User: A leucine on a target helix, with several binder side chains gathered around it, marks this site on a bacterial nucleotidyltransferase. The binder is a 68-residue minibinder.

Target sequence: MSTVISLAAAIKRLSSHADDLRRQGIAHAAVFGSIVRGEARTDSDIDVLVDLDPDAELTLLDYVTLQSRLEEILCFPVDMVNRKTLKPFLRDNIIAEAVNAF

Starting binder: SELERMFEELFKKFPYMSDEEAKKLLKIAKTYLKIKDSITEKEYEKMREELESIMESAEEVMEEAENQ

Modelled complex:
């Protein structure tokens, strides 16, 4: 069985859960990294760029819960990255390649 | 609990951590969520030691930033 999720499938799964994810504190989500560049391998994490609701006041344990939720939705390990804390030298490249799910 | 206080203190430093430290912190936190209702004393002490190690490294980085 192919174990690498396609970009289109990842976007569709995320967008279909958008209302629930927004209620949990994820205002926006996009996919970037190797899956977008067509370089994903079966051992690759899916890179997800998120905008977190600033009013949510998330703890670390809340953050990990959200990442685990994304992993359940995508059926793949997820590397969740907060747009607000993105290091400047990576930001332009990541924003340029990111594909919005919602 | 003491572990949860340490998690929150480290989360404030999360943007300044190396990728290795950040991934280790997230892994520890994920394990904690899975076992917190049944955590043994041995598991608790192991996690506390791991968090202390990360905290020492993160404090060193913060001190260097403040001195610049």
């Amino acid at each position: 069985m192919s174990t690498v999720i396609s970009l289109a499938a990842a976007i569709k799964r995320l967008s279909s859960h958008a209302d629930d994810l927004r209620r949990q504190g994820i205002a926006h989500a996009a996919v970037f990294g190797s899956i977008v560049r067509g370089e994903a391998r079966t051992d690759s994490d899916i890179d997800v760029l998120v905008d977190l609701d600033p009013d949510a006041e998330l703890t670390l344990l809340d953050y990990v819960t959200l990442q685990s939720r994304l992993e359940e939705i995508l059926c793949f390990p997820v590397d969740m990255v907060n747009r607000k804390t993105l290091k400047p030298f990576l930001r332009d490249n990541i924003i340029a390649e990111a594909v919005n799910a919602f | 609990s003491e572990l949860e206080r340490m998690f929150e203190e480290l989360f404030k430093k999360f943007p300044y951590m190396s990728d290795e430290e950040a991934k280790k912190l997230l892994k520890i936190a994920k394990t904690y969520l899975k076992i917190k209702d049944s955590i043994t004393e041995k598991e608790y002490e192991k996690m506390r030691e791991e968090l202390e190690s990360i905290m020492e490294s993160a404090e060193e980085v913060m001190e260097e930033a403040e001195n610049q």

How do they meet?

Expert: That leucine is target Leu60, touched by Glu8, Phe7 and Phe11 from the binder's first helix and Leu25 and Ala29 from its second. The loop between these helices reaches target Tyr63 and Thr85. All structures and binding effects here, however plausible, are computed rather than measured.

User: Characterise the binding outcome of E8N+F14M+P15Y.

Expert: Improved binding is predicted, making this candidate the running best. Asn8 keeps glutamate's contact with target Thr59 and hydrogen bond to the Leu60 backbone. In the loop, Met14 gives up target Tyr63 and grazes Thr85, while Tyr15 replaces proline against Thr85. Binder Glu4 also gains target Leu61. No single replacement can take the credit.

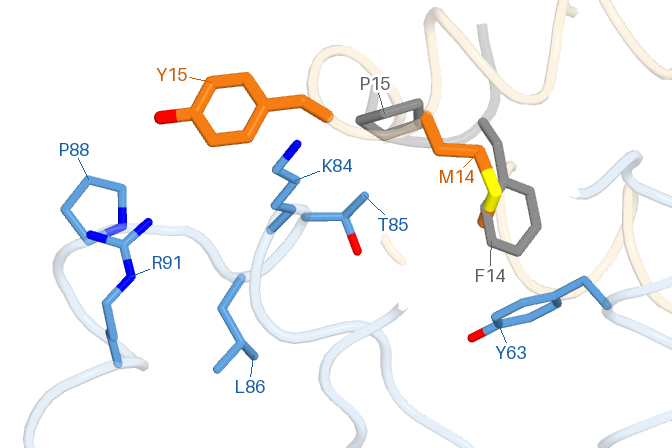
P15Y and F14M near target Tyr63 and Thr85, with old side chains gray, new ones orange and target residues blue. The close-ups each come from a single predicted structure, whose polar contacts are dashed; only those that persist from model to model count as bonds in the text.

User: What is the expected affinity change for N8F+A29Y?

Expert: A large decrease, with no dependable placement of the binder. Phenylalanine cannot make Asn8's side-chain hydrogen bonds, and tyrosine may be too bulky where Ala29 meets target Leu60.

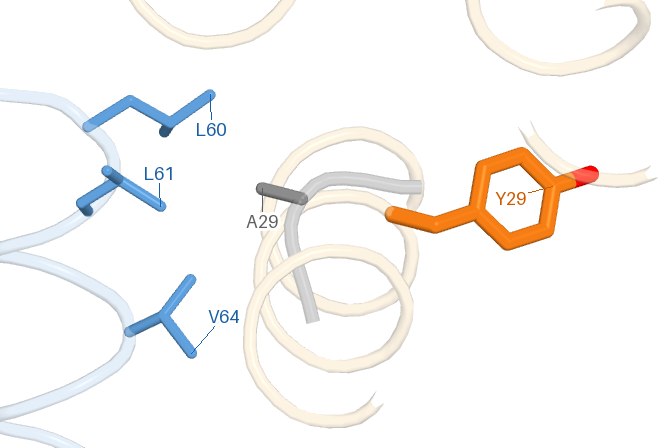
A29Y beside target Leu60, Leu61 and Val64.

User: Is binding diminished in F11I+L25Q?

Expert: Yes, greatly, in a prediction that leaves the binding mode uncertain. In the running best, Phe11 spans target Leu58, Thr59, Leu60 and Tyr63, and Leu25 touches Leu60. A shorter side chain and a polar one probably cover this greasy patch poorly.

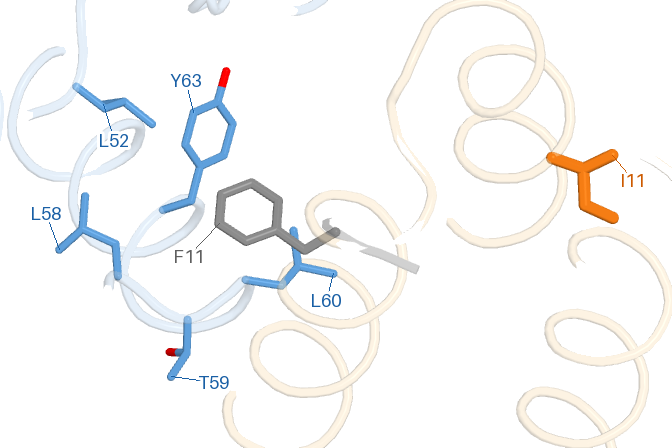
F11I laid onto the earlier design's pose, near target Leu58, Thr59, Leu60 and Tyr63.

User: Is binding enhanced by F7Y+L33E?

Expert: No, predicted binding is much diminished. Tyr7 keeps target Leu60 but loses Leu61, and Glu33 keeps Leu61 but loses Val64. Binder Glu4 and Tyr32 also leave Leu61, and Asn8 stops resting against target Thr59. A hydroxyl and a charge likely suit this nonpolar surface badly.

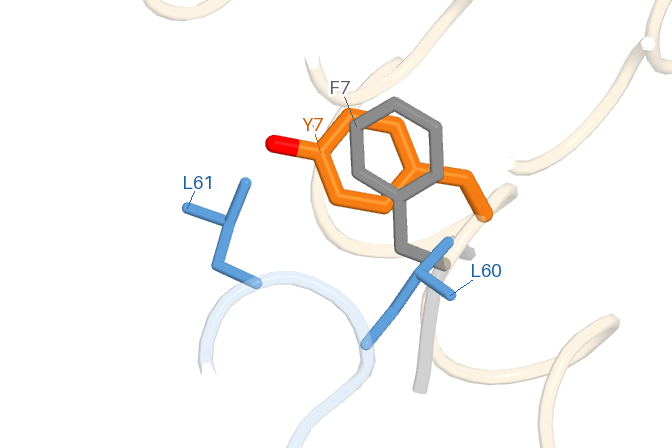
F7Y beside target Leu60 and Leu61.

User: State how F7I+F11L alters the interaction.

Expert: The modelled interaction is sharply diminished, with no reliable arrangement of the chains. Both phenylalanines flanking target Leu60 become smaller aliphatic residues. These remain hydrophobic, suggesting that size or shape matters too.

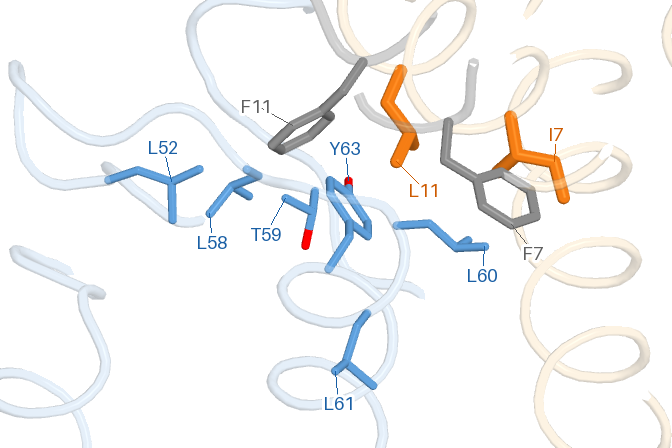
F11L and F7I near target Leu60, Leu61 and Tyr63.

User: Characterise the binding outcome of F11L+L26I.

Expert: Severely impaired binding is predicted. Leu11 holds target Thr59 and Leu60 but loses Leu58 and Tyr63. On the second helix, Ile26 keeps target Tyr63 and adds Val64. The missing ring's reach is the likelier problem, though it is not isolated.

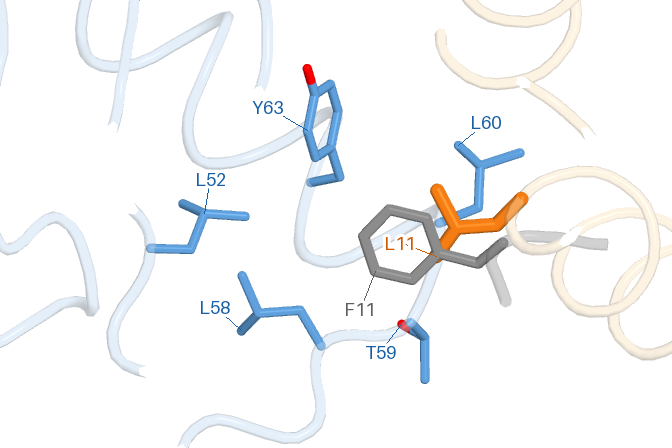
F11L with target Leu58, Thr59, Leu60 and Tyr63.

User: What is the expected affinity change for F7Y+M14E+A29H?

Expert: A steep decrease, and the binder's position becomes doubtful. Positions 7 and 29, previously against target Leu60, become more polar, and 29 grows. Glu14 brings a charge where methionine brushes target Thr85. Any of these could contribute.

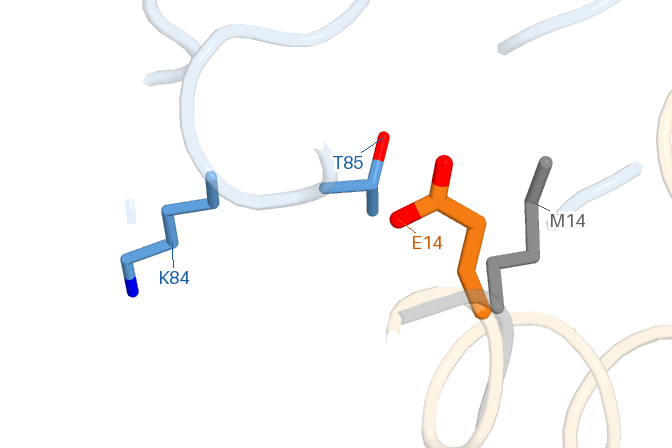
M14E laid onto the earlier design's pose, near target Lys84 and Thr85.

User: Is binding diminished in E4L+Y15Q+L25M?

Expert: Yes, it is predicted to be weaker. Leu4 and Met25 retain target Leu61 and Leu60 respectively, but Gln15 leaves Thr85 and only skims Lys87. Binder Asn8 also loses its hydrogen bond to target Leu60. Looser packing at both the loop and the first helix may be responsible.

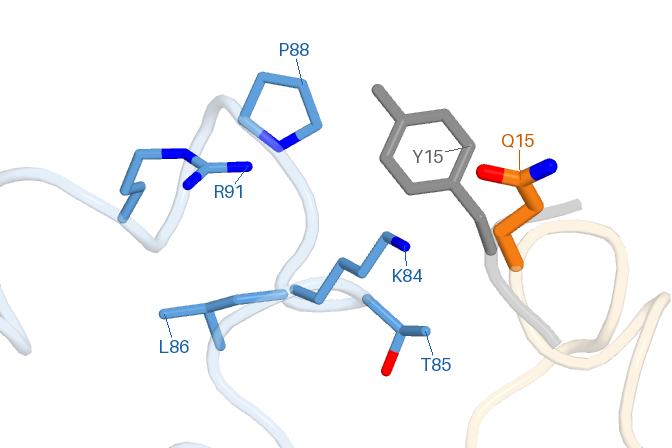
Y15Q near target Thr85, Pro88 and Arg91.

User: Is binding enhanced by F7I+N8K+L33E?

Expert: No, it falls heavily in the prediction, and no convincing complex emerges. Position 7 loses its ring, lysine replaces the compact hydrogen-bonding Asn8, and glutamate puts a charge where Leu33 covers target Leu61 and Val64. Burying that charge would probably be costly.

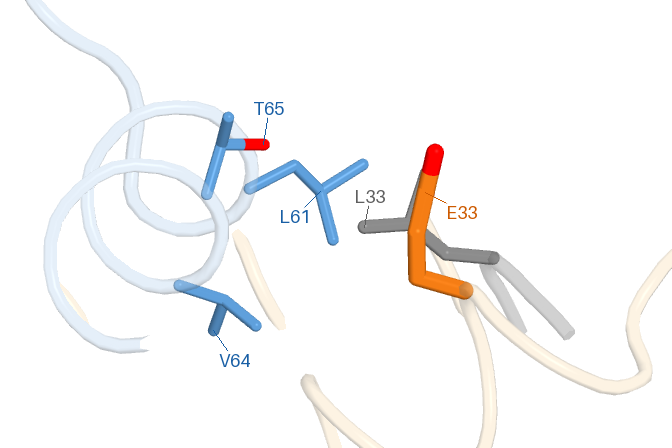
L33E near target Leu61, Val64 and Thr65.

User: State how E4I+Y15A+A29F alters the interaction.

Expert: The computed interaction is greatly diminished. Phe29 extends from target Leu60 to Leu61 and Val64, Ala15 keeps Thr85 and adds a backbone hydrogen bond to Lys87, and binder Lys23 pairs with target Asp79. However, Ile4 and Phe7 lose Leu61, and Asn8 loses Thr59 and its hydrogen bond. The new ring may wedge the first helix away.

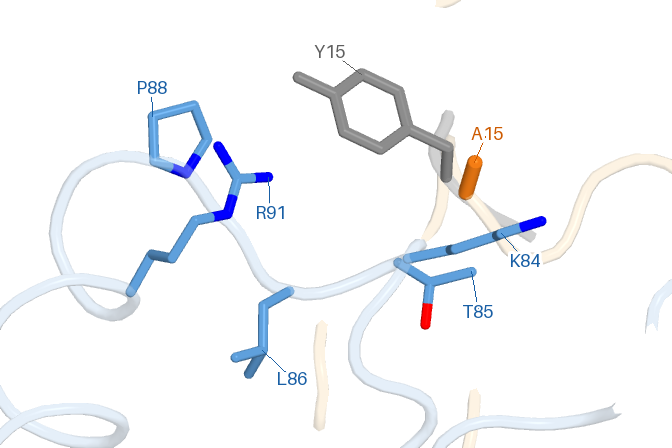
Y15A near target Thr85, Pro88 and Arg91.

User: Characterise the binding outcome of N8E+K36R+E49K.

Expert: Essentially unchanged binding is predicted, so the running best stands. Glu8 loses steady contact with target Thr59 and Leu60. Arg36, in a loop, newly grazes target Leu61, while position 49 on the third helix remains out of contact. Binder Lys23 gains a salt bridge to target Asp79. Asn8's hydrogen bond may be dispensable, or its loss offset.

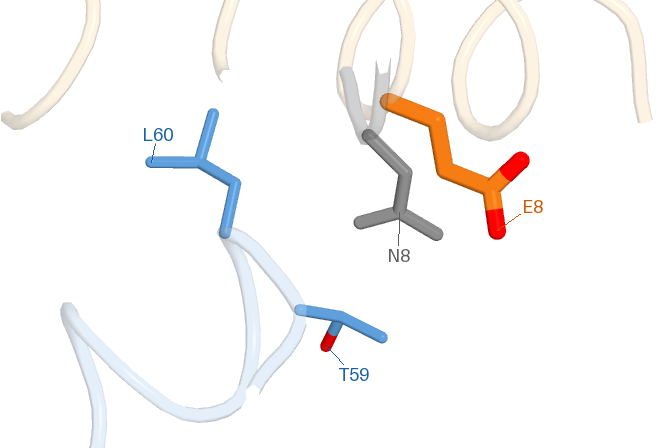
N8E beside target Thr59 and Leu60.

User: What is the expected affinity change for M17S+L26A+L33M?

Expert: A large decrease, without a trustworthy binding geometry. Alanine trims the Leu26 side chain that meets target Tyr63, and methionine is more flexible than Leu33 against Leu61 and Val64, so packing may suffer. Met17 bonds to target Lys87 through its backbone, which serine could in principle preserve.

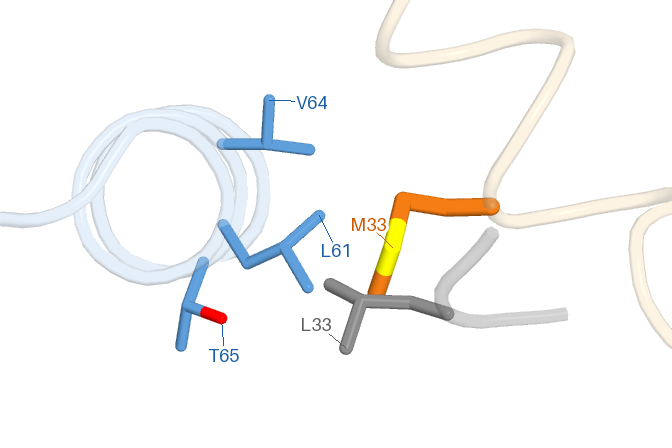
L33M near target Leu61, Val64 and Thr65.

User: Is binding diminished in A22I+A29G?

Expert: No; predicted binding is enhanced, and this candidate becomes the running best. Position 22, on the second helix, has no lasting target contact before or after. Gly29 trades alanine's packing against target Leu60 for light touches on Leu60, Leu61 and Val64. Glycine may let the helix settle closer, or isoleucine may support the binder's fold; the contacts do not decide.

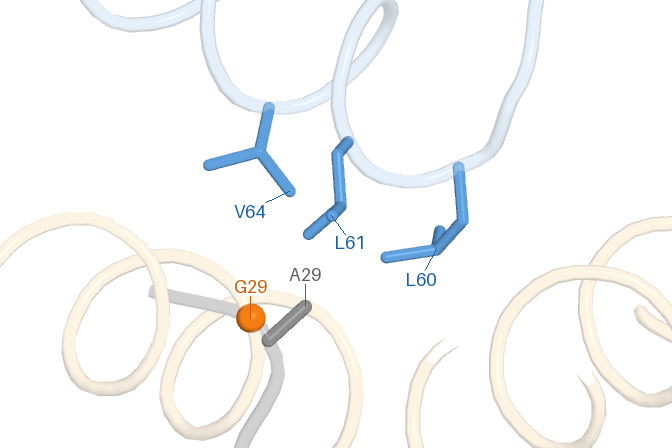
A29G facing target Leu60, Leu61 and Val64.

User: Is binding enhanced by F7M+K30R?

Expert: No, it is essentially unaltered in the model, and neither replacement is kept. Met7 preserves contact with target Leu60 and Leu61, so a long, flexible nonpolar chain can apparently substitute for the ring. Arg30 keeps target Val64 but loses lysine's salt bridge to Glu71, and binder Leu33 slips off Val64.

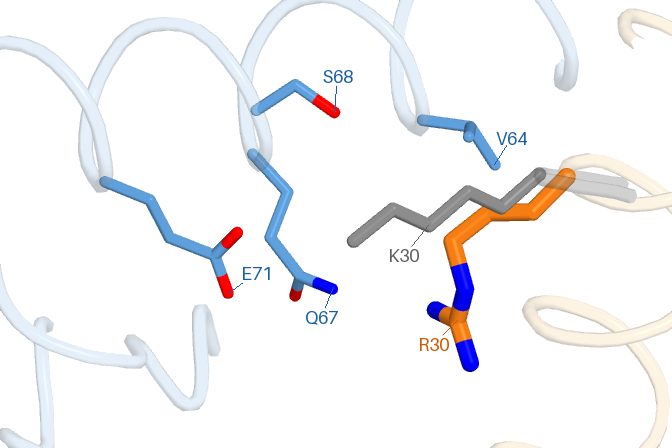
K30R near target Val64 and Glu71.

User: State how F7I+N8E+L25V alters the interaction.

Expert: The predicted interaction is drastically diminished, and the docking is uncertain. All three positions previously touch target Leu60. Glutamate at 8 appears in an earlier neutral candidate, so suspicion falls on Ile7 and Val25, whose short, branched side chains may lack reach.

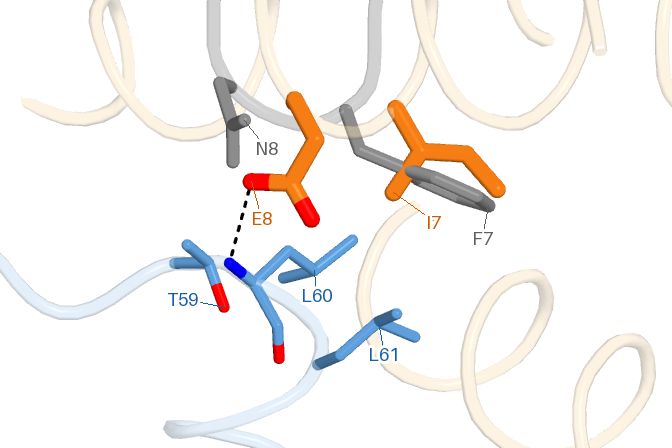
N8E and F7I near target Thr59, Leu60 and Leu61.

User: Characterise the binding outcome of E4D+M14A+L25V.

Expert: Strongly impaired binding is predicted. Asp4 now only brushes target Leu61, while Ala14 and Val25 keep Thr85 and Leu60 respectively. Each side chain shrinks, perhaps loosening the fit, but the contacts hardly explain so large a drop.

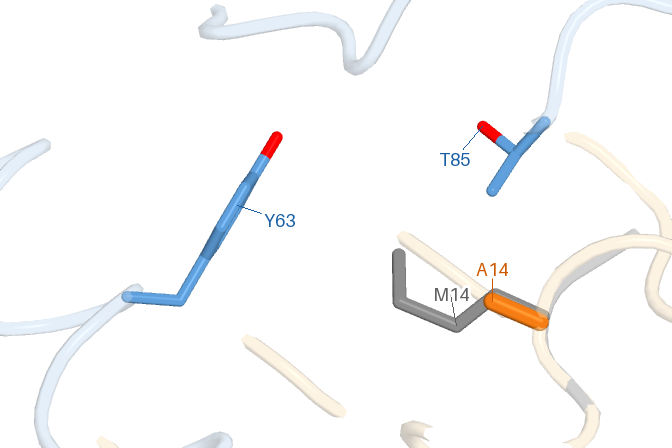
M14A near target Tyr63 and Thr85.

User: What is the expected affinity change for Y15S+G29M?

Expert: A large decrease. Ser15 still meets target Thr85, Met29 presses on Leu60, Leu61 and Val64 where glycine only grazes, and binder Met14 gains target Tyr63. Yet Phe7 loses Leu61, and Asn8 loses Thr59 and its hydrogen bond. This echoes the Phe29 candidate and suggests crowding, although both also remove Tyr15.

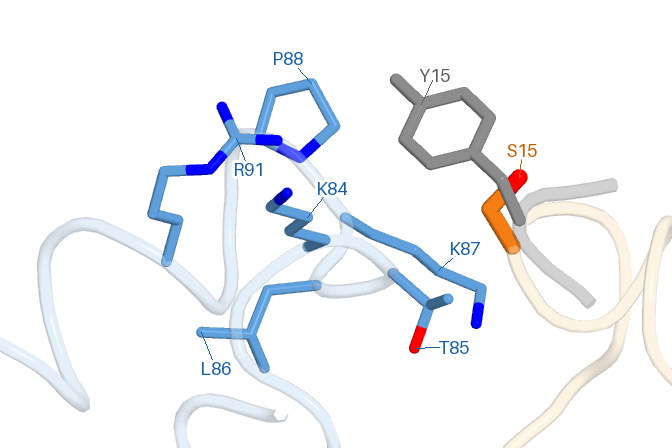
Y15S near target Thr85, Lys87 and Pro88.

User: Is binding diminished in M17I+L25F+K30A?

Expert: Yes, predicted binding is far weaker. Ile17 keeps the backbone hydrogen bond to target Lys87, and Phe25 stays on Leu60. Ala30 loses the salt bridge to target Glu71 and most of its hold on Val64, while Phe7 loses Leu61. New contacts from binder Met14 to target Tyr63 and binder Asp19 to target Lys87 do not compensate. Arg30 also lacks the Glu71 bridge in a neutral candidate, so disturbed packing is the likelier cause.

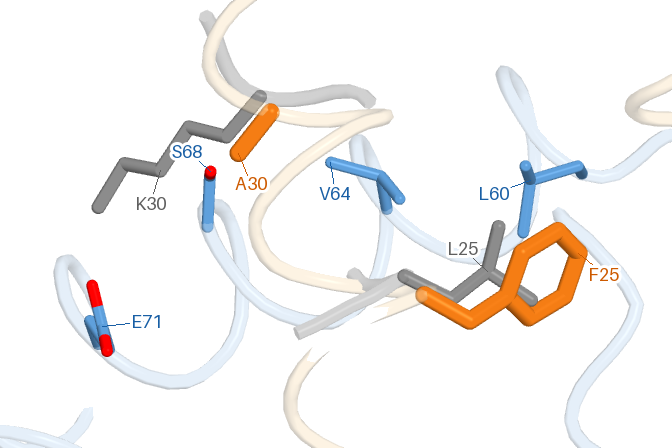
K30A and L25F near target Leu60, Val64 and Glu71.

User: Which design comes out best, and what does this target want?

Expert: The best carries E8N+F14M+P15Y+A22I+A29G. It is predicted to bind far better than the starting design, with a confidently modelled interface.

Final binder: SELERMFNELFKKMYYMSDEEIKKLLKIGKTYLKIKDSITEKEYEKMREELESIMESAEEVMEEAENQ

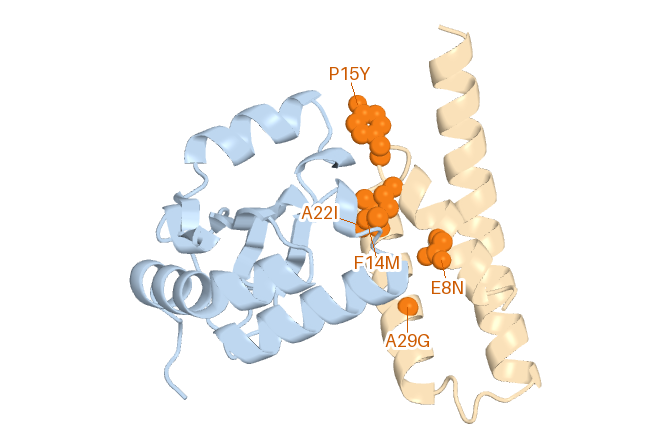
The final complex, with the target pale blue, the binder pale orange and side chains that differ from the start as orange spheres.

The predictions favor close hydrophobic cover over target Leu60, Leu61, Tyr63 and Val64. On the binder, that means phenylalanine at 11, phenylalanine or methionine at 7, leucines at 25, 26 and 33, and a tiny residue at 29, with glycine there accompanied by Ile22 in the best design.

Around this core, they favor binder Met14 and Tyr15 against target Thr85. Binder Asn8 hydrogen bonds to the target's Leu60 backbone, and binder Lys23 and Lys30 pair with target Asp79 and Glu71, but none of these polar links is shown to be essential.

The predictions argue against bulk at binder position 29, smaller aliphatic residues at 11, isoleucine or tyrosine at 7, shorter or polar residues at 25, and glutamate at 33. Because the replacements come in groups, these preferences are inferences from recurring patterns.